# Tuning a minibinder against a bacterial DUF397 domain-containing protein

This site on a bacterial DUF397 domain-containing protein posed a mixed chemical problem. A strand edge offered backbone groups that needed hydrogen-bond partners, while neighboring helices presented nonpolar side chains among charged ones. A 64-residue minibinder had to accommodate both surfaces at once.

Target sequence: MKYDERACKFNMDTGCVELALQDGRKISIDCTGVEDALDVTMAQRSELDYLIYNDPLGYADLILNGDPEEYLKNAAGSHELED

Starting binder: SSFLPKRLLREFIERPPVSPEEAERYSQEFKRLAIEQGSPMQVHVDKDGNITVSYVPKDKLPPN

A model of the two together, with the target as the first chain:
Amino acid sequence: MKYDERACKFNMDTGCVELALQDGRKISIDCTGVEDALDVTMAQRSELDYLIYNDPLGYADLILNGDPEEYLKNAAGSHELED
Amino acid sequence: SSFLPKRLLREFIERPPVSPEEAERYSQEFKRLAIEQGSPMQVHVDKDGNITVSYVPKDKLPPN
């Protein structure tokens, strides 16, 4: 995809990850809406929140180009919730 | 069963709409695909070609 990696951020006022495209268009991803639509577990929610706050570009890429359901299935399996 | 209609989204990103009317047609197609795929996630395209990916509960979707 043609987007500027340095122009992606989480907007706390709107609750969206905002990604600027190189042609001047903007993509806004409603982070709470995505988590609700995916019906995430607490572990999966924490995984997405980590991306949102620490790697918003990676989050946007996952949602737009990747497969977030597949990603969360694998990521949730790597979390140790109990011994 | 795709979370988002990635093929249409990729096509839209690579080829910006040439008019507000074309942008609205993309927005309607995104809505129709979400309903057909049973996805509560909607992609909205405004008149400037900006994209919003949002959650719409099925109870509140307009009938089509």

All structures and binding effects here were computed rather than measured, so experiments might disagree.

In the starting model, Ile51 and Val53 on the binder's second strand paired with the backbone of target Lys26, Ser28 and Asp30. The binder's first helix reached target Arg25 and the region around Leu64, while binder Pro40, Met41 and Tyr55 gathered around target Ala37. Each variant was made from, and compared with, the working design, meaning the best one up to that point.

## Leucine 4 to tyrosine

Modeling suggested that, upon mutating leucine 4 to tyrosine, the binder retained its affinity. In the first helix, Leu4 had rested against target Ile63, whereas tyrosine found no stable partner. Binder Phe3 and Leu9 also lost contact with target Pro68 and Leu64, respectively, so this packing seemed dispensable. Leu4 stayed.

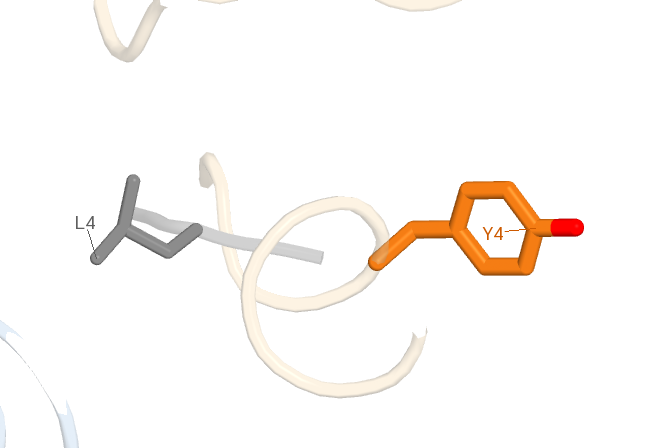
Leucine 4 (gray) to tyrosine (orange), with the old binder overlaid on the new pose and no target residue (blue in other close-ups) near enough to draw. These views use one predicted model apiece and draw its polar contacts as dashes; some don't hold up in repeat predictions, and the text doesn't count them.

## Arginine 7 to lysine

One would expect the arginine 7 to lysine variant to bind about as tightly as the working design. Neither side chain engaged the target steadily from this helix position, and the positive charge was conserved. The mutation was not kept.

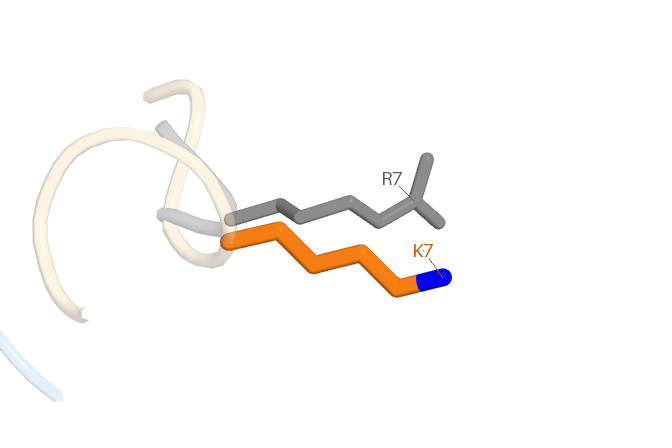
Arginine 7 to lysine, with no target residue close enough to show.

## Methionine 41 to alanine

Here's the takeaway for methionine 41 to alanine: predicted binding held steady. Shortening this first-strand residue removed its packing against target Val34 and Ala37, while binder Leu4 picked up target Leu64. Either methionine contributed little or the new contact compensated. Met41 remained.

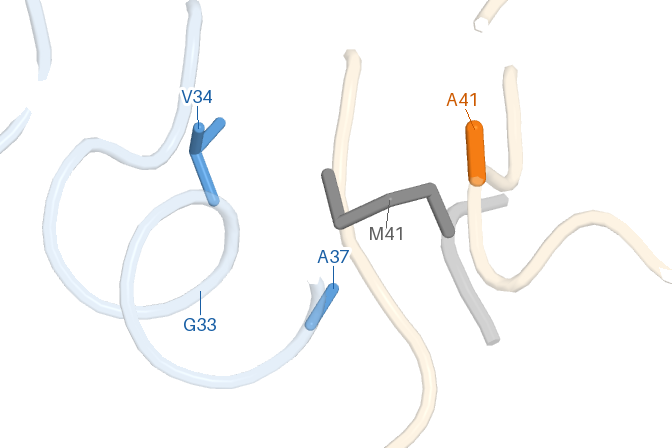
Methionine 41 to alanine, beside target Gly33, Val34 and Ala37.

## Valine 53 to serine

Modeling suggested that changing valine 53 to serine cost the binder affinity. Valine had formed backbone hydrogen bonds with target Ser28 and Asp30, but the variant could not be placed reliably, leaving its contacts unknown. Serine favors strands less than the beta-branched valine does, which may have undermined the pairing. Val53 was retained.

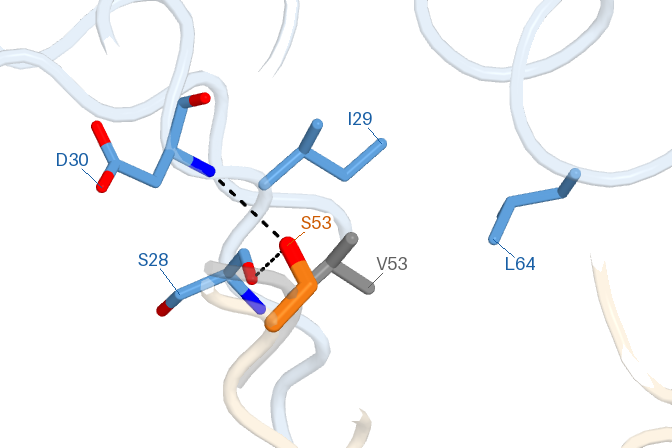
Valine 53 to serine, with target Ser28, Ile29, Asp30 and Leu64.

## Proline 40 to glutamine

One would expect the proline 40 to glutamine variant to bind more tightly than the working design. The loop proline had simply leaned on target Ala37, whereas glutamine hydrogen-bonded to that residue's backbone. Unlike proline, glutamine can donate a hydrogen bond, which plausibly outweighed the lost contact between binder Phe3 and target Pro68. Gln40 was carried forward.

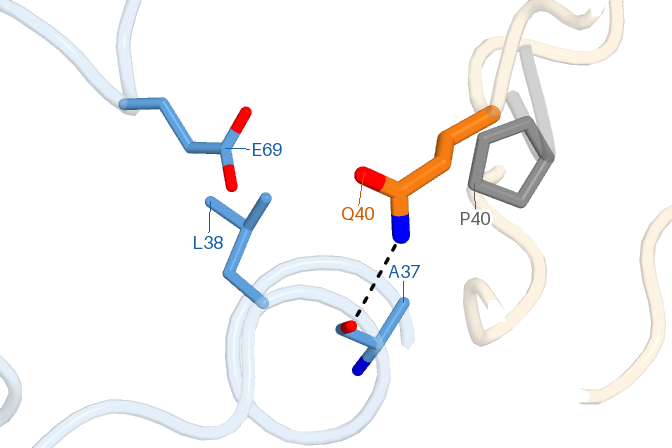
Proline 40 to glutamine near target Ala37, Leu38 and Glu69, with the old binder overlaid on the new pose.

## Glutamine 40 to lysine

The takeaway for glutamine 40 to lysine was that predicted binding deteriorated. Lysine traded the hydrogen bond to target Ala37 for a salt bridge with target Glu69, and binder Tyr55 gained contact with target Pro68. However, binder Lys58 lost the bridge it had made to Glu69 in the working design. The mutation apparently just swapped one ion pair for another while giving up a hydrogen bond, and Gln40 stayed.

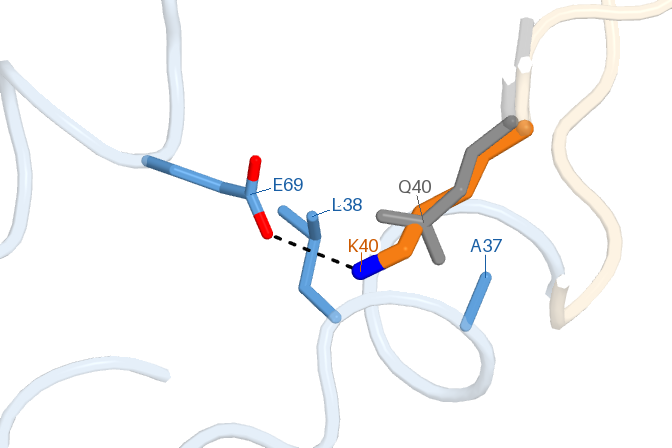
Glutamine 40 to lysine, with target Ala37, Leu38 and Glu69.

## Proline 57 to lysine

With proline 57 changed to lysine, the modeled binder kept its affinity. This loop position still touched target Ala37 and added a salt bridge to target Asp39. Surface ion pairs often barely repay the cost of shedding water, which could explain the lack of benefit. The working design kept Pro57.

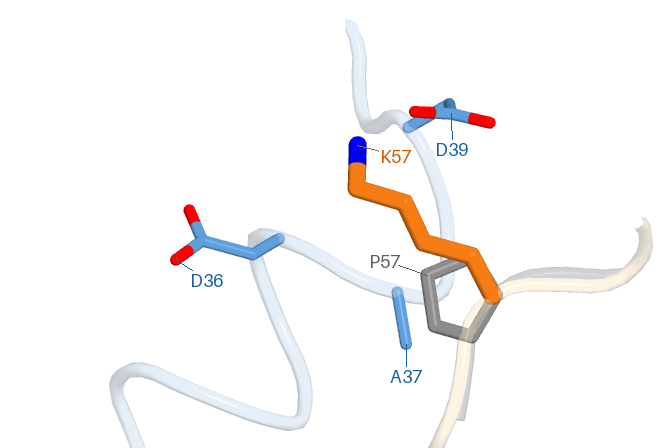
Proline 57 to lysine, beside target Asp36, Ala37 and Asp39.

## Valine 53 to methionine

The valine 53 to methionine variant would be expected to bind more weakly. Methionine preserved the strand pairing and the working design's packing against target Ile29, and also reached target Leu64. Yet binder Gln40 lost its bond to target Ala37, and binder Lys58 its bridge to target Glu69. The longer side chain may have nudged the binder out of position, and it was not adopted.

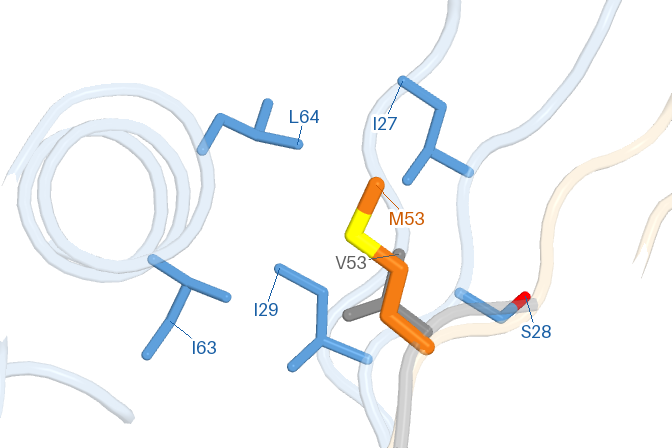
Valine 53 to methionine, among target Ile27, Ser28, Ile29, Ile63 and Leu64.

## Glutamine 40 to tryptophan

For glutamine 40 to tryptophan, the upshot was poorer predicted binding. The indole lay against target Ala37 and Leu38, but the hydrogen bond to Ala37 disappeared, along with the bridge from binder Lys58 to target Glu69. Added nonpolar contact seemed an inadequate replacement for these polar links. Gln40 remained.

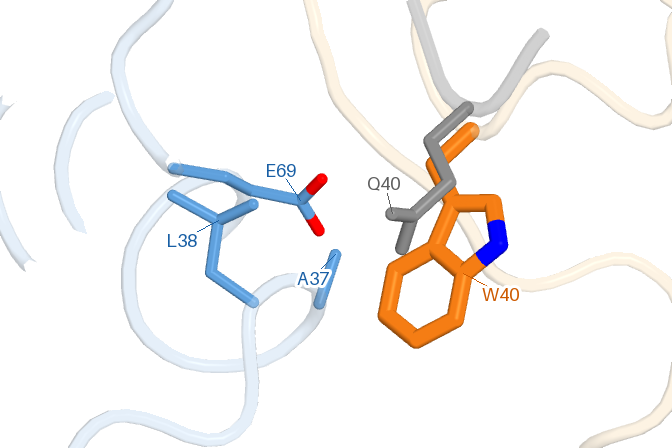
Glutamine 40 to tryptophan, near target Ala37, Leu38 and Glu69.

## Leucine 9 to valine

Modeling indicated that affinity survived the mutation of leucine 9 to valine. Leucine had packed against target Leu64 from the helix, while the shorter valine only grazed it. New contacts from binder Arg10, Arg15 and Pro17 to target Asn65, Arg25 and Asp23, respectively, may have offset that loss. The working design was unchanged.

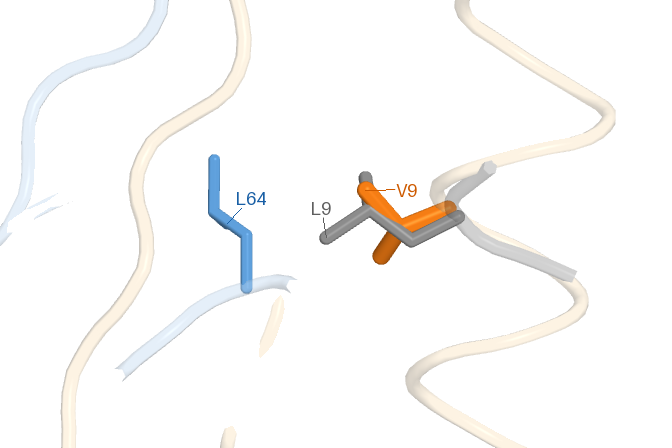
Leucine 9 to valine, beside target Leu64.

## Glutamate 14 to histidine

One would expect the glutamate 14 to histidine variant to bind about as well as the working design. This helix glutamate had merely brushed target Met1, and histidine made no lasting contact, so there was probably little at stake. Glu14 stayed.

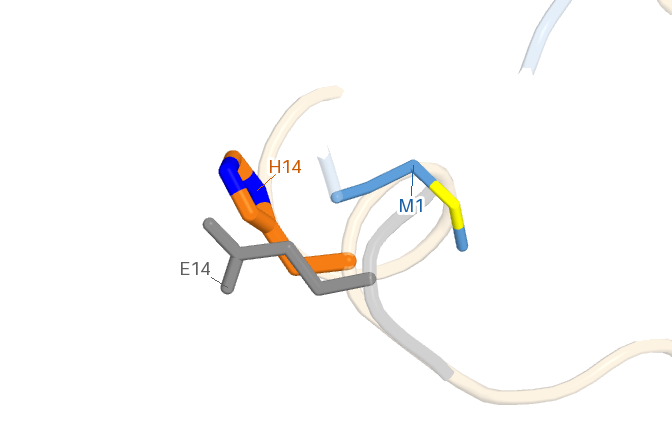
Glutamate 14 to histidine, with target Met1.

## Valine 53 to phenylalanine

Here's the takeaway for valine 53 to phenylalanine: predicted binding deteriorated sharply. The backbone pairing persisted, and the ring touched target Ile27 and Leu64 as well as Ile29. Binder Phe3 and Leu4 gained packing too. However, binder Gln40 lost its hydrogen bond to target Ala37, and binder Tyr55 came away from target Val34 and Leu38. The ring probably acted as a wedge, gaining local contact at the expense of the wider fit. Valine was kept.

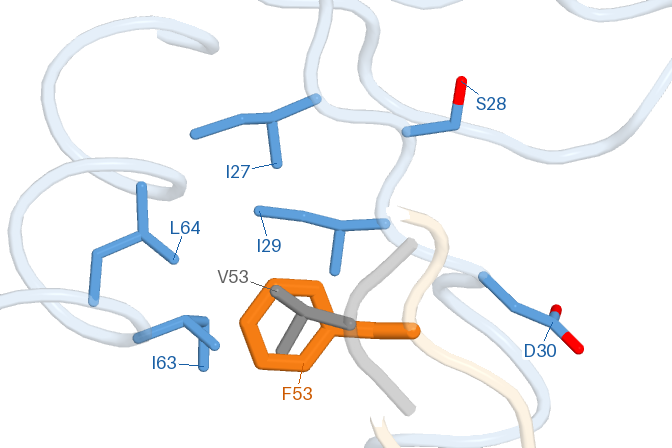
Valine 53 to phenylalanine, with target Ile27 through Asp30, Ile63 and Leu64.

## Isoleucine 13 to methionine

Upon mutation of isoleucine 13 to methionine, the binder retained its modeled affinity. This helix position let go of target Met1 but kept its packing against target Leu21 and Ile27 and its backbone bond to target Arg25. The backbone of binder Arg15 also engaged that arginine. Methionine appeared an adequate hydrophobic substitute, but was not carried forward.

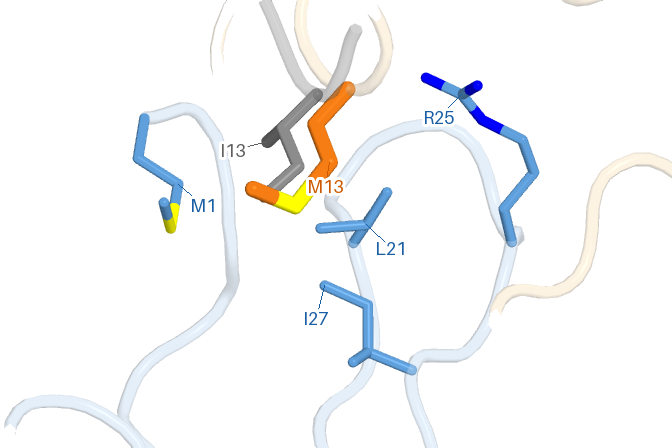
Isoleucine 13 to methionine, among target Met1, Leu21, Arg25 and Ile27.

## Glutamine 40 to phenylalanine

One would expect weaker binding from the glutamine 40 to phenylalanine variant. The ring could not reproduce the hydrogen bond to target Ala37 and hardly reached that residue, while binder Lys58 again lost target Glu69. Lysine and tryptophan had incurred the same losses, suggesting that glutamine suited both interactions. It stayed in place.

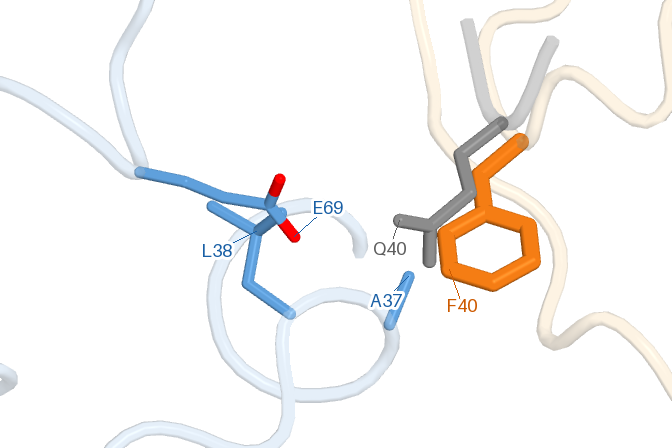
Glutamine 40 to phenylalanine, near target Ala37, Leu38 and Glu69.

## Valine 53 to lysine

The result for valine 53 to lysine was a large drop in predicted binding. Lysine maintained the backbone pairing but contacted target Leu64 instead of Ile29. Binder Lys6 exchanged its hydrogen bond to target Gly66 for packing against Asn65, and binder Ile13 and Lys58 lost target Ile27 and Glu69, respectively. A long, charged side chain was probably costly in these nonpolar surroundings, and the mutation was dropped.

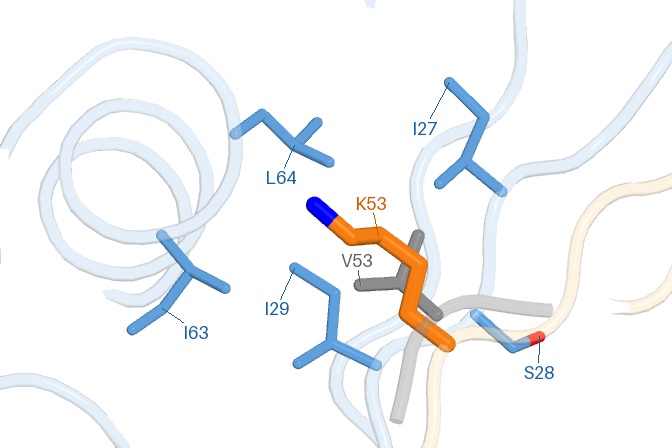
Valine 53 to lysine, among target Ile27, Ser28, Ile29, Ile63 and Leu64.

## Valine 56 to methionine

Modeling suggested that mutating valine 56 to methionine lowered affinity. This loop valine had only skimmed target Ala37, and methionine had no consistent partner, so local contacts explained little. Elsewhere, binder Phe3 settled onto target Val34, Ala37 and Leu38, while binder Tyr55 lost Val34 and Leu38 and binder Gln40 lost its hydrogen bond. An indirect shift in docking seemed plausible. Val56 remained.

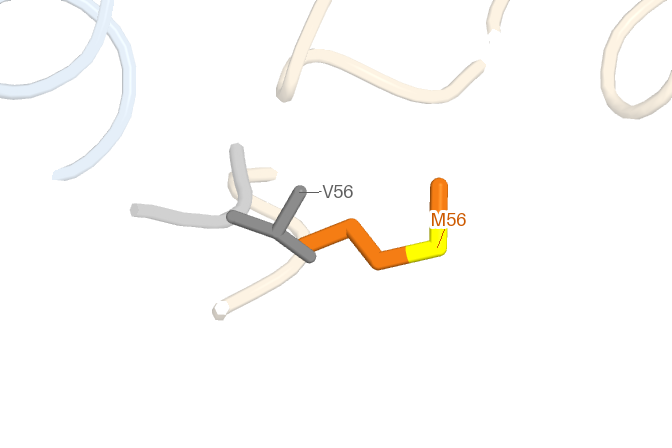
Valine 56 to methionine, with the old binder overlaid on the new pose and no target residue within drawing range.

## Glycine 49 to serine

One would expect the glycine 49 to serine variant to bind more tightly than the working design. In the second strand, glycine had scarcely met target Arg25, whereas serine packed against it. The backbone of binder Arg15 also bonded to that arginine, and binder Pro17 reached target Asp23. Both additions had appeared with Val9 without a net benefit, so serine's own contact or a less flexible strand may have mattered more. Ser49 joined Gln40 in the working design.

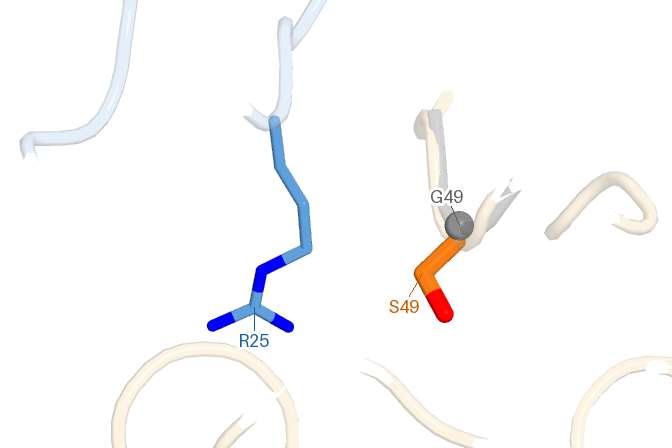
Glycine 49 to serine, beside target Arg25.

## Aspartate 48 to glycine

The takeaway for aspartate 48 to glycine was essentially unchanged predicted binding. Both residues made only glancing contact with target Arg25 from this loop. Despite its complementary charge, aspartate apparently contributed little, but removing it offered no advantage and it stayed.

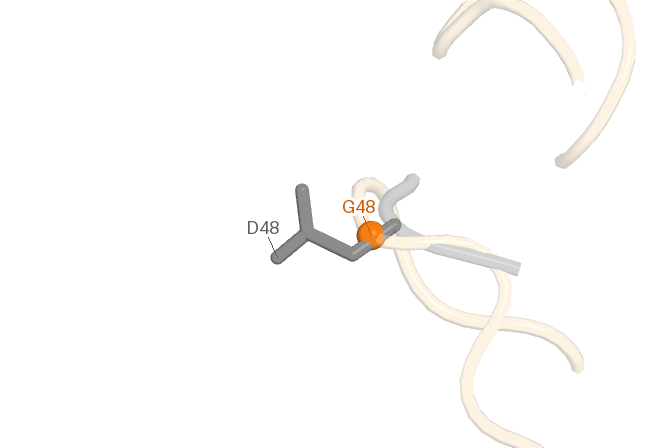
Aspartate 48 to glycine, with no target residue near enough to display.

## Leucine 9 to tyrosine

Modeling suggested that, with leucine 9 changed to tyrosine, the binder lost affinity. In this working design leucine only brushed target Leu64. Tyrosine packed against both Leu64 and target Ile27, but binder Ile13 lost its own contact with Ile27. Since the smaller valine had been tolerated, crowding was a reasonable explanation. Leu9 was retained.

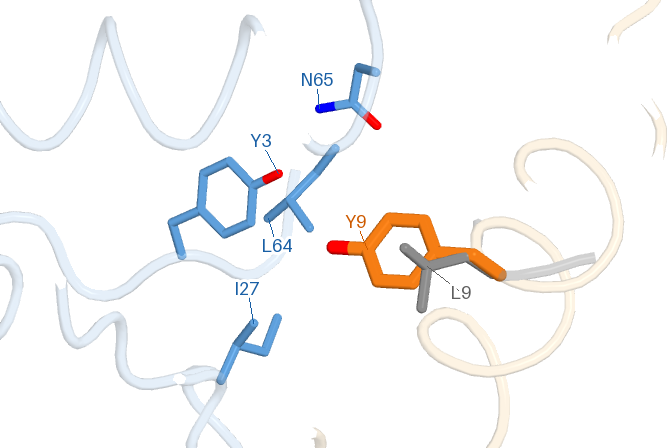
Leucine 9 to tyrosine, with target Tyr3, Ile27, Leu64 and Asn65.

## What this target wanted from a binder

The best design combined proline 40 to glutamine with glycine 49 to serine. It ranked far above the start in predicted binding, and its interface was modeled with confidence.

Final binder: SSFLPKRLLREFIERPPVSPEEAERYSQEFKRLAIEQGSQMQVHVDKDSNITVSYVPKDKLPPN

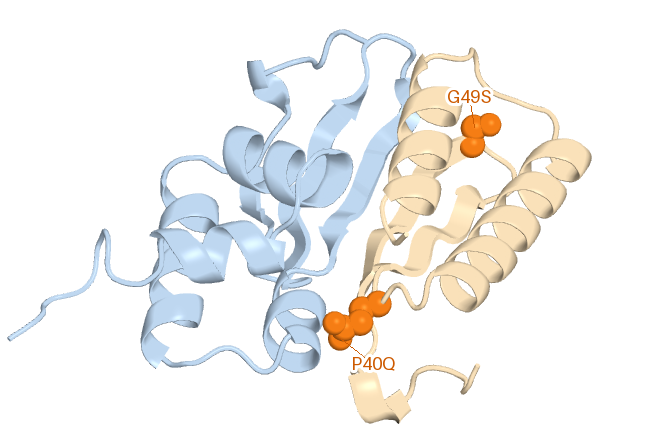
The final complex, with the target pale blue, the binder pale orange and the changed side chains, Gln40 and Ser49, as orange spheres.

The predictions favored an interface built on strand pairing, with binder Asn50, Ile51 and Val53 running along target Lys26 to Asp30. Binder position 53 did best with compact, nonpolar, beta-branched valine. Serine and methionine fared worse, and phenylalanine and lysine much worse.

Around target Ala37, the models preferred glutamine at binder position 40, hydrogen-bonded to the target backbone. It was accompanied by binder Tyr55 against target Val34, Ala37 and Leu38, and by binder Lys58 paired with target Glu69. Around target Arg25, they preferred serine to glycine at binder position 49, alongside backbone bonds from binder Phe12, Ile13 and Arg15. In the binder's helix, moderate hydrophobic side chains sufficed: leucine or valine at 9, and isoleucine or methionine at 13.

The predictions argued against lysine or aromatic rings at binder position 40, tyrosine at 9 and methionine at 56, while the mutations tried at 4, 7, 14, 41, 48 and 57 made little difference. Overall, they favored modest side chains that added a contact while leaving the strand pairing and the surrounding polar links intact.